# Designing a minibinder for ribosomal protein bS6

The target is bS6, a protein of the bacterial small ribosomal subunit. Its binding site is mostly a face of β-strands, bordered by loops and a helix.

Target sequence: MKTKTTKATKTVKISKEIKTAETKPVVGVAHQYELVVVYPSSENELGAEKLISEKCKKRSLKVVSVDKWGTKTMAYEIKKQSRGYYLKLVIEGAAEAVQLLEKDLQMDDTMLRFLLIRI

Starting binder, 72 residues in three helices: NPYEEVEILIINLLPDYEEIKKEGKKVMKKIEKELKKILKEYRKIYLRYIKEGKEPPSPEEMKKYIEKWLNQ

Predicted starting complex, target first:
């Protein structure tokens, strides 16, 4: 038990340290942000949480929590969709990393909308 | 949760990125910025009223306010 838990913990920590060392250190104090994303309600529903979490991790942003709001009616149609799948995240990291994430989300053609706001 | 209902209301009104590309980035980004500002102000008021034991502005009141603002 002790040996297996310690090895898994060491592996995760080493990976995190390598990613931080390889990417230029993000300068600045870590803050928390609220991120609400809206995906098409059709084929992306099952993978939406994984997809957005991976985008955050690639920018060295910690996903603190995920709240699945579910499918909800939108005020008007976007890409012929009247309903979207809503997902709320709390993420943590430096403002510079969040700015890069915001650009990634703006370029994501699969996403209907997002709201990113500092807490 | 009334706060969540206002968040959903505001995110439903944000221009999507295709609208920003087509309709002129400056105009649509200004609308996006103002809606985010309204939500931040609502969050401050919401948290203050909850701490004071008061009822914050309802989602229905916020909807009317935002619609009035958009029709200007």
């Amino acid at each position: 038990m002790k040996t297996k838990t310690t090895k898994a913990t060491k592996t995760v920590k080493i990976s995190k340290e390598i990613k931080t060392a390889e990417t230029k250190p993000v300068v600045g104090v870590a803050h928390q942000y609220e991120l609400v994303v809206v995906y098409p309600s059709s084929e992306n529903e099952l993978g939406a949480e994984k997809l957005i979490s991976e985008k955050c991790k690639k920018r060295s942003l910690k996903v603190v929590s995920v709240d699945k709001w579910g499918t909800k009616t939108m005020a008007y149609e976007i890409k012929k969709q009247s309903r979207g799948y809503y997902l709320k995240l709390v993420i943590e990291g430096a403002a510079e990393a969040v700015q890069l994430l915001e650009k990634d989300l703006q370029m994501d053609d699969t996403m209907l909308r997002f709201l990113l706001i500092r807490i | 949760n009334p706060y969540e209902e206002v968040e959903i209301l505001i995110i439903n009104l944000l221009p999507d990125y295709e609208e920003i590309k087509k309709e002129g980035k400056k105009v649509m980004k200004k609308i996006e910025k103002e809606l985010k500002k309204i939500l931040k102000e609502y969050r401050k008021i919401y948290l203050r009223y909850i701490k004071e034991g008061k009822e914050p502005p309802s989602p229905e009141e916020m909807k009317k306010y935002i619609e009035k603002w958009l029709n200007q």

All structures and binding outcomes here are predicted by computation, not measured. Each variant is made from the template, the best design so far.

## 1. Glu7→Leu and Ile11→Leu

Problem: What verdict would you give Glu7→Leu with Ile11→Leu, both in binder helix 1?

Solution: Favourable; predicted binding goes up. Position 7 gives up a salt bridge with target Lys88, but no longer places a negative charge beside target Glu34, and packs against target Val36 as well as Trp69. Leu11 trades packing on target Val36 for Arg113. The pose shifts, and binder Asn12 switches its hydrogen bonding from target Tyr86 and Arg113 to Tyr76. Neither change can be credited alone; both enter the template.

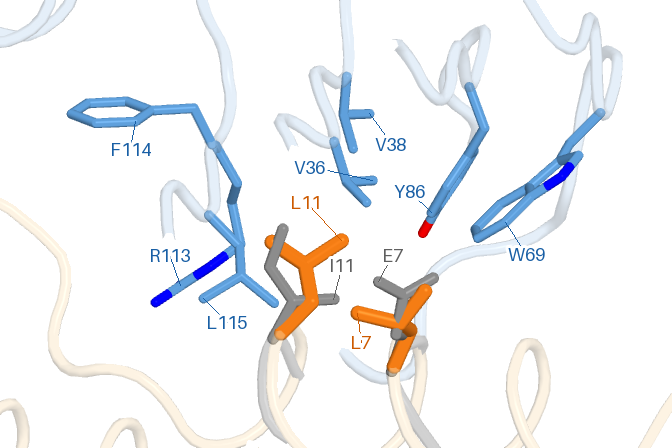
Glu7→Leu and Ile11→Leu, old side chains gray and new ones orange, with target residues including Val36, Trp69 and Phe114 in blue. In every panel, a dashed line is a polar contact in that particular model; the text follows the consensus of the predictions, so the two can differ.

## 2. Asp16→Trp and Tyr42→Ile

Problem: How should Asp16→Trp with Tyr42→Ile rank against the template?

Solution: Far below it, with no reliable pose predicted. Binder Asp16, in helix 1, only grazes target Arg113, and binder Tyr42, in helix 2, has no steady target contact. These contacts do not explain the loss.

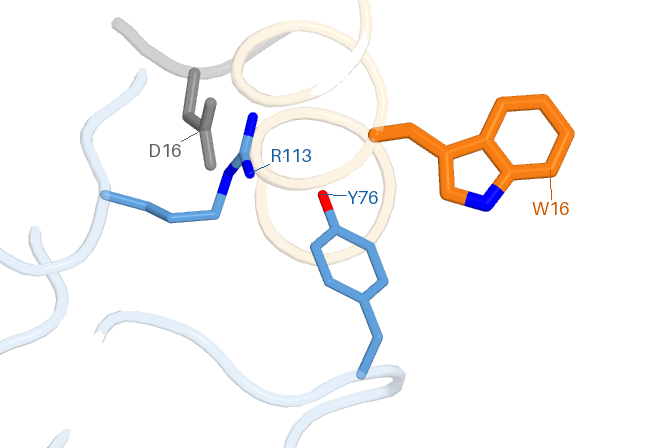
Asp16→Trp with target Tyr76 and Arg113.

## 3. Leu11→Ile and Ile45→Arg

Problem: Will Leu11→Ile with Ile45→Arg let the binder engage the target more strongly?

Solution: No, less strongly, by prediction. In a shifted pose, Ile11 gains target Val36 and Val38 but loses packing on Tyr86 and a backbone hydrogen bond to Arg113. Binder Asn12 moves its hydrogen bond from target Tyr76 to Tyr86. Isoleucine, branched close to the backbone, may fit less well, although binder Arg45 could matter despite making no steady target contact.

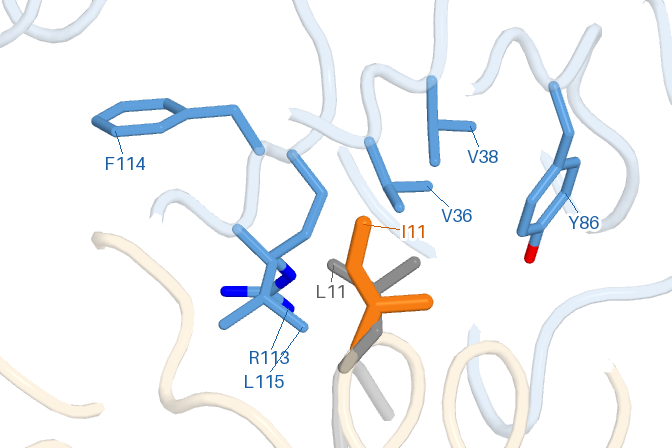
Leu11→Ile with target Val36, Val38, Tyr86 and Arg113.

## 4. Lys37→Ser

Problem: If Lys37→Ser were the only difference from the template, would binding remain the same?

Solution: Yes, it is expected to stay about the same. Neither side chain at this helix 2 position makes lasting contact with the target. The template keeps lysine.

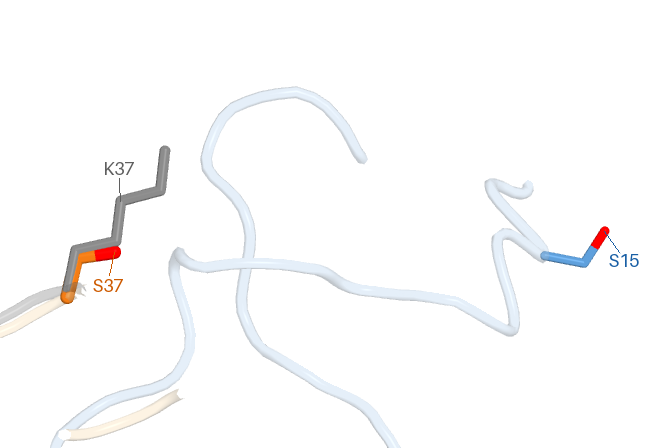
Lys37→Ser with target Ser15.

## 5. Trp69→His

Problem: Gain, loss or no change from Trp69→His in binder helix 3?

Solution: Essentially no predicted change, although the pose shifts. The binder's Trp69, unlike the target's residue of the same name, has no steady part in the interface, and neither does histidine. The template stands.

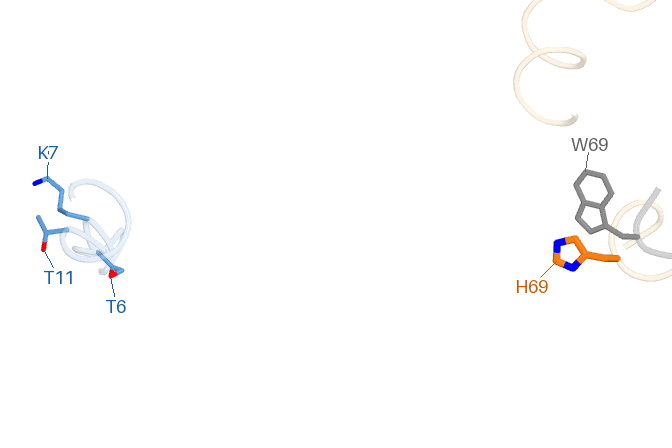
Binder Trp69→His with target Thr6, Lys7 and Thr11.

## 6. Tyr3→Arg

Problem: What verdict would you give Tyr3→Arg, near the start of helix 1?

Solution: Unfavourable; predicted binding falls sharply, and no dependable pose emerges. Binder Tyr3 both packs against target Glu34 and hydrogen-bonds to it. Arginine might seem a natural partner for glutamate, but its charge apparently cannot replace the ring and hydroxyl.

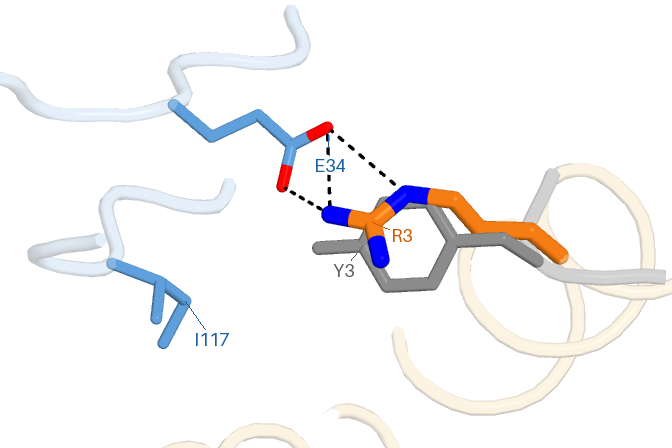
Tyr3→Arg with target Glu34 and Ile117.

## 7. Leu14→Ala

Problem: How should the Leu14→Ala variant rank against the template?

Solution: Below it in predicted binding, with an uncertain pose. Binder Leu14, in helix 1, rests against target Leu115 and makes a backbone hydrogen bond to target Arg113. Alanine retains the backbone groups, so lost hydrophobic bulk is the likelier cause.

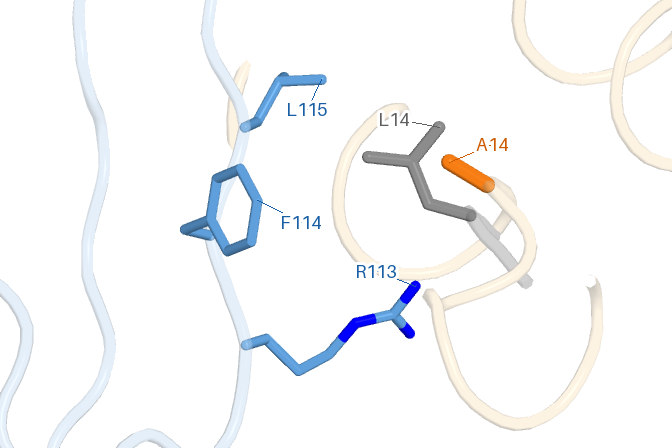
Leu14→Ala with target Arg113, Phe114 and Leu115.

## 8. Leu7→Lys

Problem: Will Leu7→Lys let the binder engage the target more strongly?

Solution: No, far less strongly in the prediction, which cannot place the binder with confidence. Binder Leu7 packs against target Val36 and Trp69. Lysine would bring a charge onto those nonpolar surfaces and near target Lys88, which probably outweighs any attraction to target Glu34.

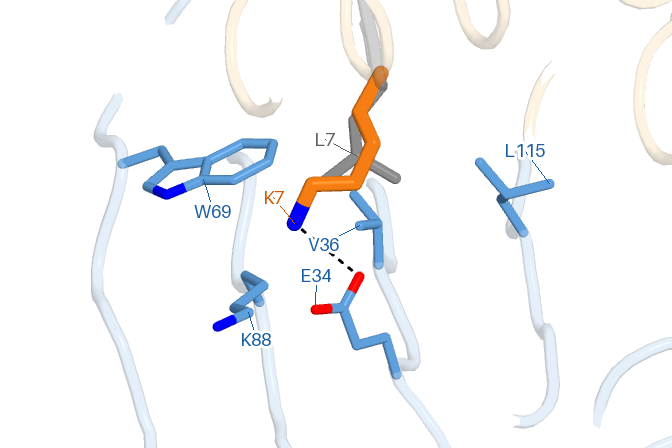
Leu7→Lys with target Glu34, Val36, Trp69 and Lys88.

## 9. Glu41→Ile and Arg48→Lys

Problem: If Glu41→Ile and Arg48→Lys, in helix 2, were the only differences from the template, would binding remain the same?

Solution: Yes, computed binding stays about level. Binder Glu41 merely brushes target Ile18, and neither its replacement nor either residue at position 48 holds a target contact. The changes are not carried forward.

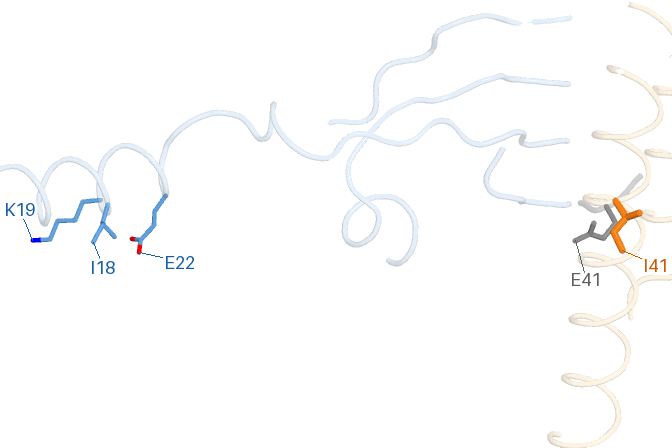
Glu41→Ile with target Ile18, Lys19 and Glu22.

## 10. Leu7→Gln and Tyr65→Lys

Problem: Gain, loss or no change from Leu7→Gln with Tyr65→Lys?

Solution: A predicted gain. Gln7 loses packing on target Val36, keeps Trp69 and adds a hydrogen bond to Glu34, while binder Ile10 now meets target Leu115. In helix 3, Lys65 loses only a glancing contact with target Thr11. A neutral amide plausibly suits position 7, with oppositely charged target residues nearby, but its effect is not isolated. Both changes enter the template.

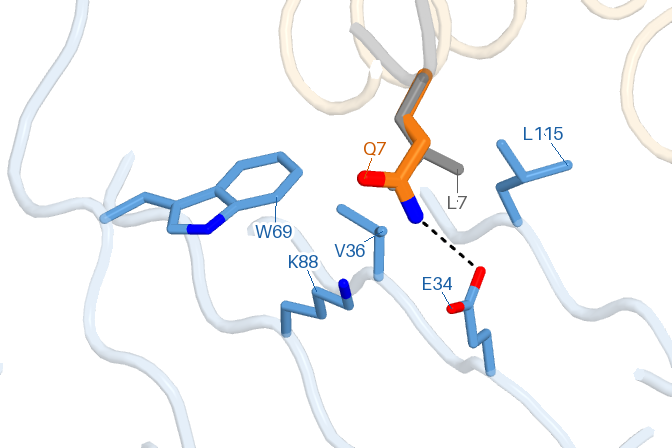
Leu7→Gln with target Glu34, Val36, Trp69 and Lys88.

## 11. Lys40→Tyr

Problem: What verdict would you give Lys40→Tyr in helix 2?

Solution: Neutral; predicted binding is flat. Binder Lys40 packs against target Ile117, whereas tyrosine skims target Ile117, Arg118 and Ile119. The exchange seems roughly even, and lysine stays.

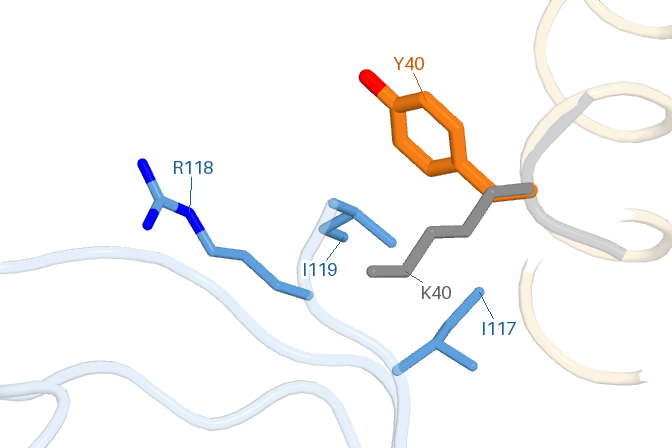
Lys40→Tyr with target Ile117, Arg118 and Ile119.

## 12. Gln7→Asp and Asn12→Leu

Problem: How should Gln7→Asp with Asn12→Leu rank against the template?

Solution: Far below it, with no convincing modelled pose. In the template, Gln7 hydrogen-bonds to target Glu34, while Asn12 touches target Ala75 and makes a backbone hydrogen bond to Tyr76. Aspartate may repel target Glu34, and leucine removes a polar group beside the target loop. Either or both could be responsible.

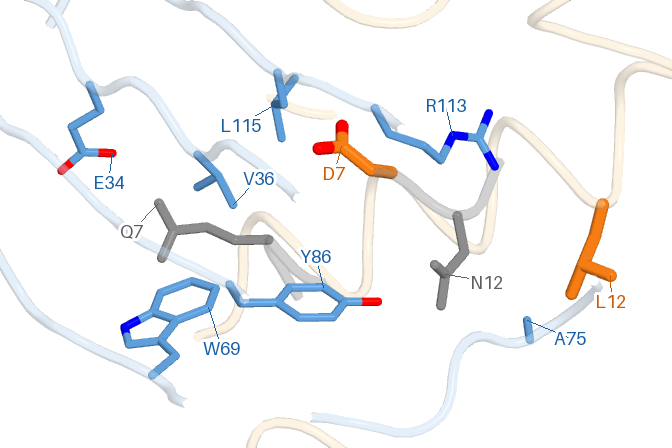
Gln7→Asp and Asn12→Leu with target Glu34, Trp69, Ala75 and Tyr86.

## 13. Leu11→Val and Asn12→Tyr

Problem: Will Leu11→Val with Asn12→Tyr let the binder engage the target more strongly?

Solution: No, predicted binding is much weaker and the pose is unresolved. Binder Leu11 nestles against target Tyr86, Arg113, Phe114 and Leu115. Valine may be too short to fill that space, and tyrosine may crowd the target loop at Ala75 and Tyr76. The two effects cannot be separated here.

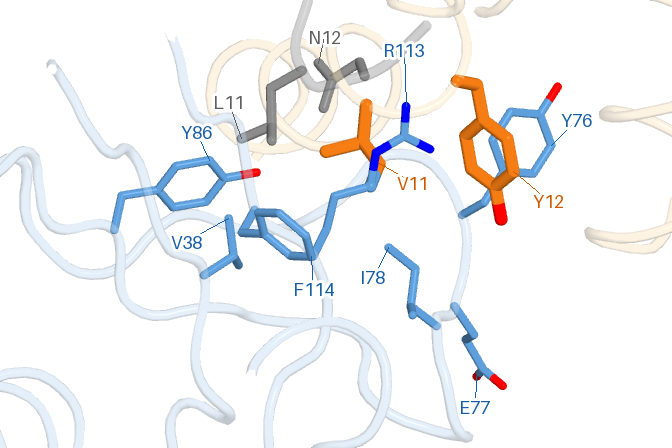
Leu11→Val and Asn12→Tyr with target Tyr76, Tyr86, Arg113 and Phe114.

## 14. Lys40→Trp

Problem: If Lys40→Trp were the only difference from the template, would binding remain the same?

Solution: Yes, it is predicted to remain about the same. Tryptophan exchanges packing on target Ile117 for a hydrogen bond to the backbone of target Arg118. As with tyrosine, a ring appears tolerated without benefit, and the template is unchanged.

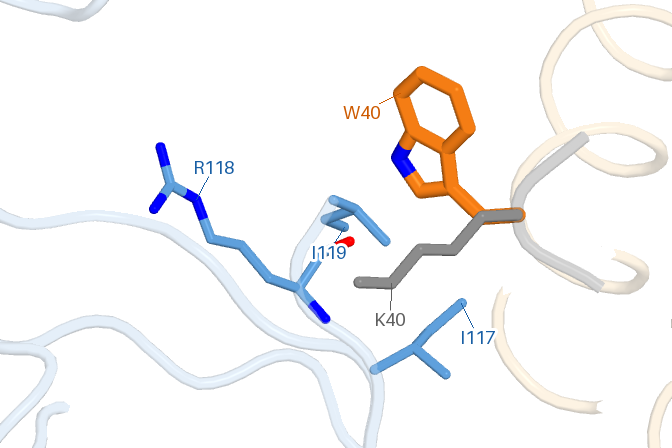
Lys40→Trp with target Ile117, Arg118 and Ile119.

## 15. Pro15→Met

Problem: Gain, loss or no change from Pro15→Met in helix 1?

Solution: A large predicted gain. Proline hardly reaches target Arg113, whereas methionine packs against target Val38, Ile78 and Arg113. The pose shifts: binder Gln7 and Leu11 reach target Val36, and Gln7 hydrogen-bonds to target Lys88. Binder Leu11 and Leu14 leave target Leu115, and Leu14 loses its backbone hydrogen bond to target Arg113. The long, flexible side chain probably fills vacant space, and removing proline may also steady the helix. Met15 enters the template.

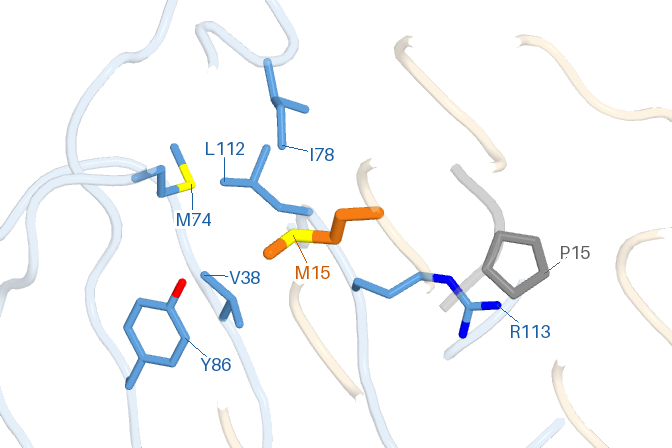
Pro15→Met with target Val38, Met74, Ile78 and Arg113.

## 16. Met28→Phe

Problem: What verdict would you give Met28→Phe in helix 2?

Solution: Unfavourable; computed binding drops steeply. Both side chains only graze target Arg113. Elsewhere, binder Gln7 loses target Val36, binder Leu14 loses target Arg113, and binder Glu32 nears the like-charged target Glu102, though binder Leu11 regains target Leu115. Direct contacts do not explain the drop; the rigid ring may disturb how the binder's helices pack.

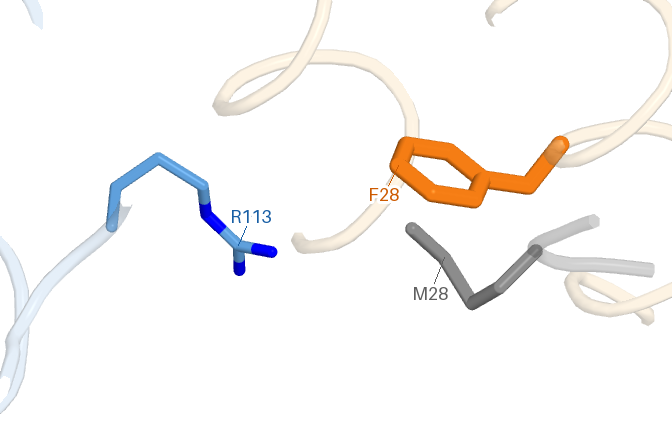
Met28→Phe with target Arg113.

## 17. Asp16→Glu

Problem: How should the Asp16→Glu variant rank against the template?

Solution: Above it in predicted binding. Glutamate keeps aspartate's packing against target Tyr76 and adds a hydrogen bond to it. Binder Met15 also gains target Met74, and binder Ile20 gains target Ile78. Since the charge is the same, the reach of one extra methylene probably accounts for the improvement. Glu16 enters the template.

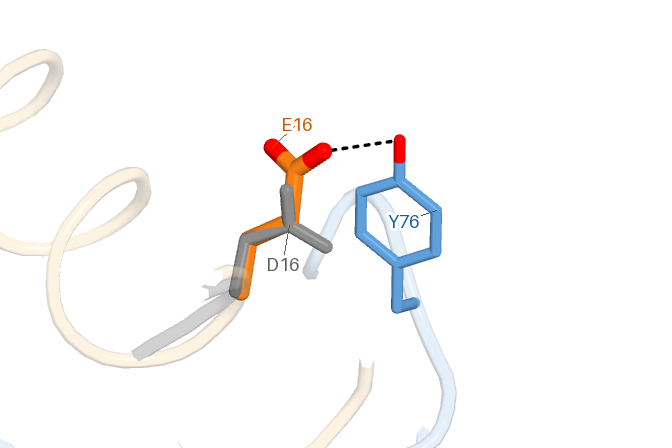
Asp16→Glu with target Tyr76.

## 18. Glu18→Gln and Lys36→Phe

Problem: Will Glu18→Gln in helix 1 with Lys36→Phe in helix 2 let the binder engage the target more strongly?

Solution: No, less strongly, as modelled. Position 18 trades a salt bridge with target Arg113 for a hydrogen bond. Phe36 still packs against target Leu115 and Ile117, but lacks lysine's salt bridge with target Glu102 and hydrogen bond to the backbone of target Leu116. Binder Glu32 approaches target Glu102, and packing along helix 1 rearranges. Lost charge pairing is a plausible cause, though neither change is tested alone. The template stands.

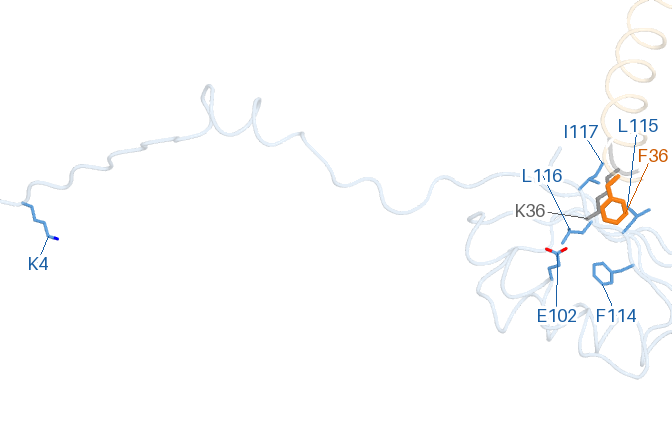
Lys36→Phe with target Glu102, Leu115, Leu116 and Ile117.

## What the target wants from a binder

The best design is variant 17, predicted to bind far better than the start. It carries Glu7→Gln, Ile11→Leu, Pro15→Met, Asp16→Glu and Tyr65→Lys.

Final sequence: NPYEEVQILILNLLMEYEEIKKEGKKVMKKIEKELKKILKEYRKIYLRYIKEGKEPPSPEEMKKKIEKWLNQ

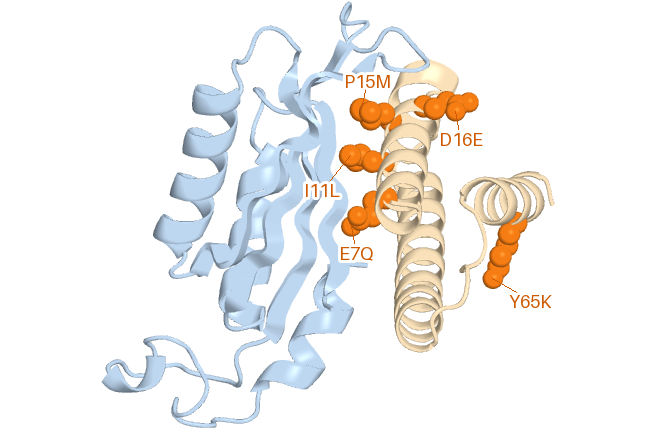
The final complex, with the target pale blue, the binder pale orange and side chains that differ from the start as orange spheres.

The predictions favour a nonpolar face on binder helix 1: Leu11 against target Val36, Val38, Tyr86 and Phe114, Leu14 against target Arg113, and Met15 against target Met74 and Arg113. Around it they favour hydrogen-bonding side chains, pairing binder Tyr3 with target Glu34, neutral Gln7 with target Glu34 and Lys88, Asn12 with target Tyr86, and Glu16 with target Tyr76. Salt bridges join binder Glu18 and Glu32 to target Arg113, binder Lys36 to target Glu102, and binder Arg43 to target Glu34, while binder Leu39 covers target Leu115 and Ile117. Support for binder Gln7, Leu11, Asn12, Glu18 and Lys36 comes from paired changes, and positions 32, 39 and 43 are untested.

The predictions argue against a charge at binder position 7, arginine at 3, alanine at 14, proline at 15 and phenylalanine at 28. More tentatively, they disfavour β-branched residues at 11, bulky ones at 12, and removing the charges at 18 and 36. The changes tried at binder positions 37, 40, 41, 48 and 69, at or beyond the rim of the interface, leave predicted binding about level.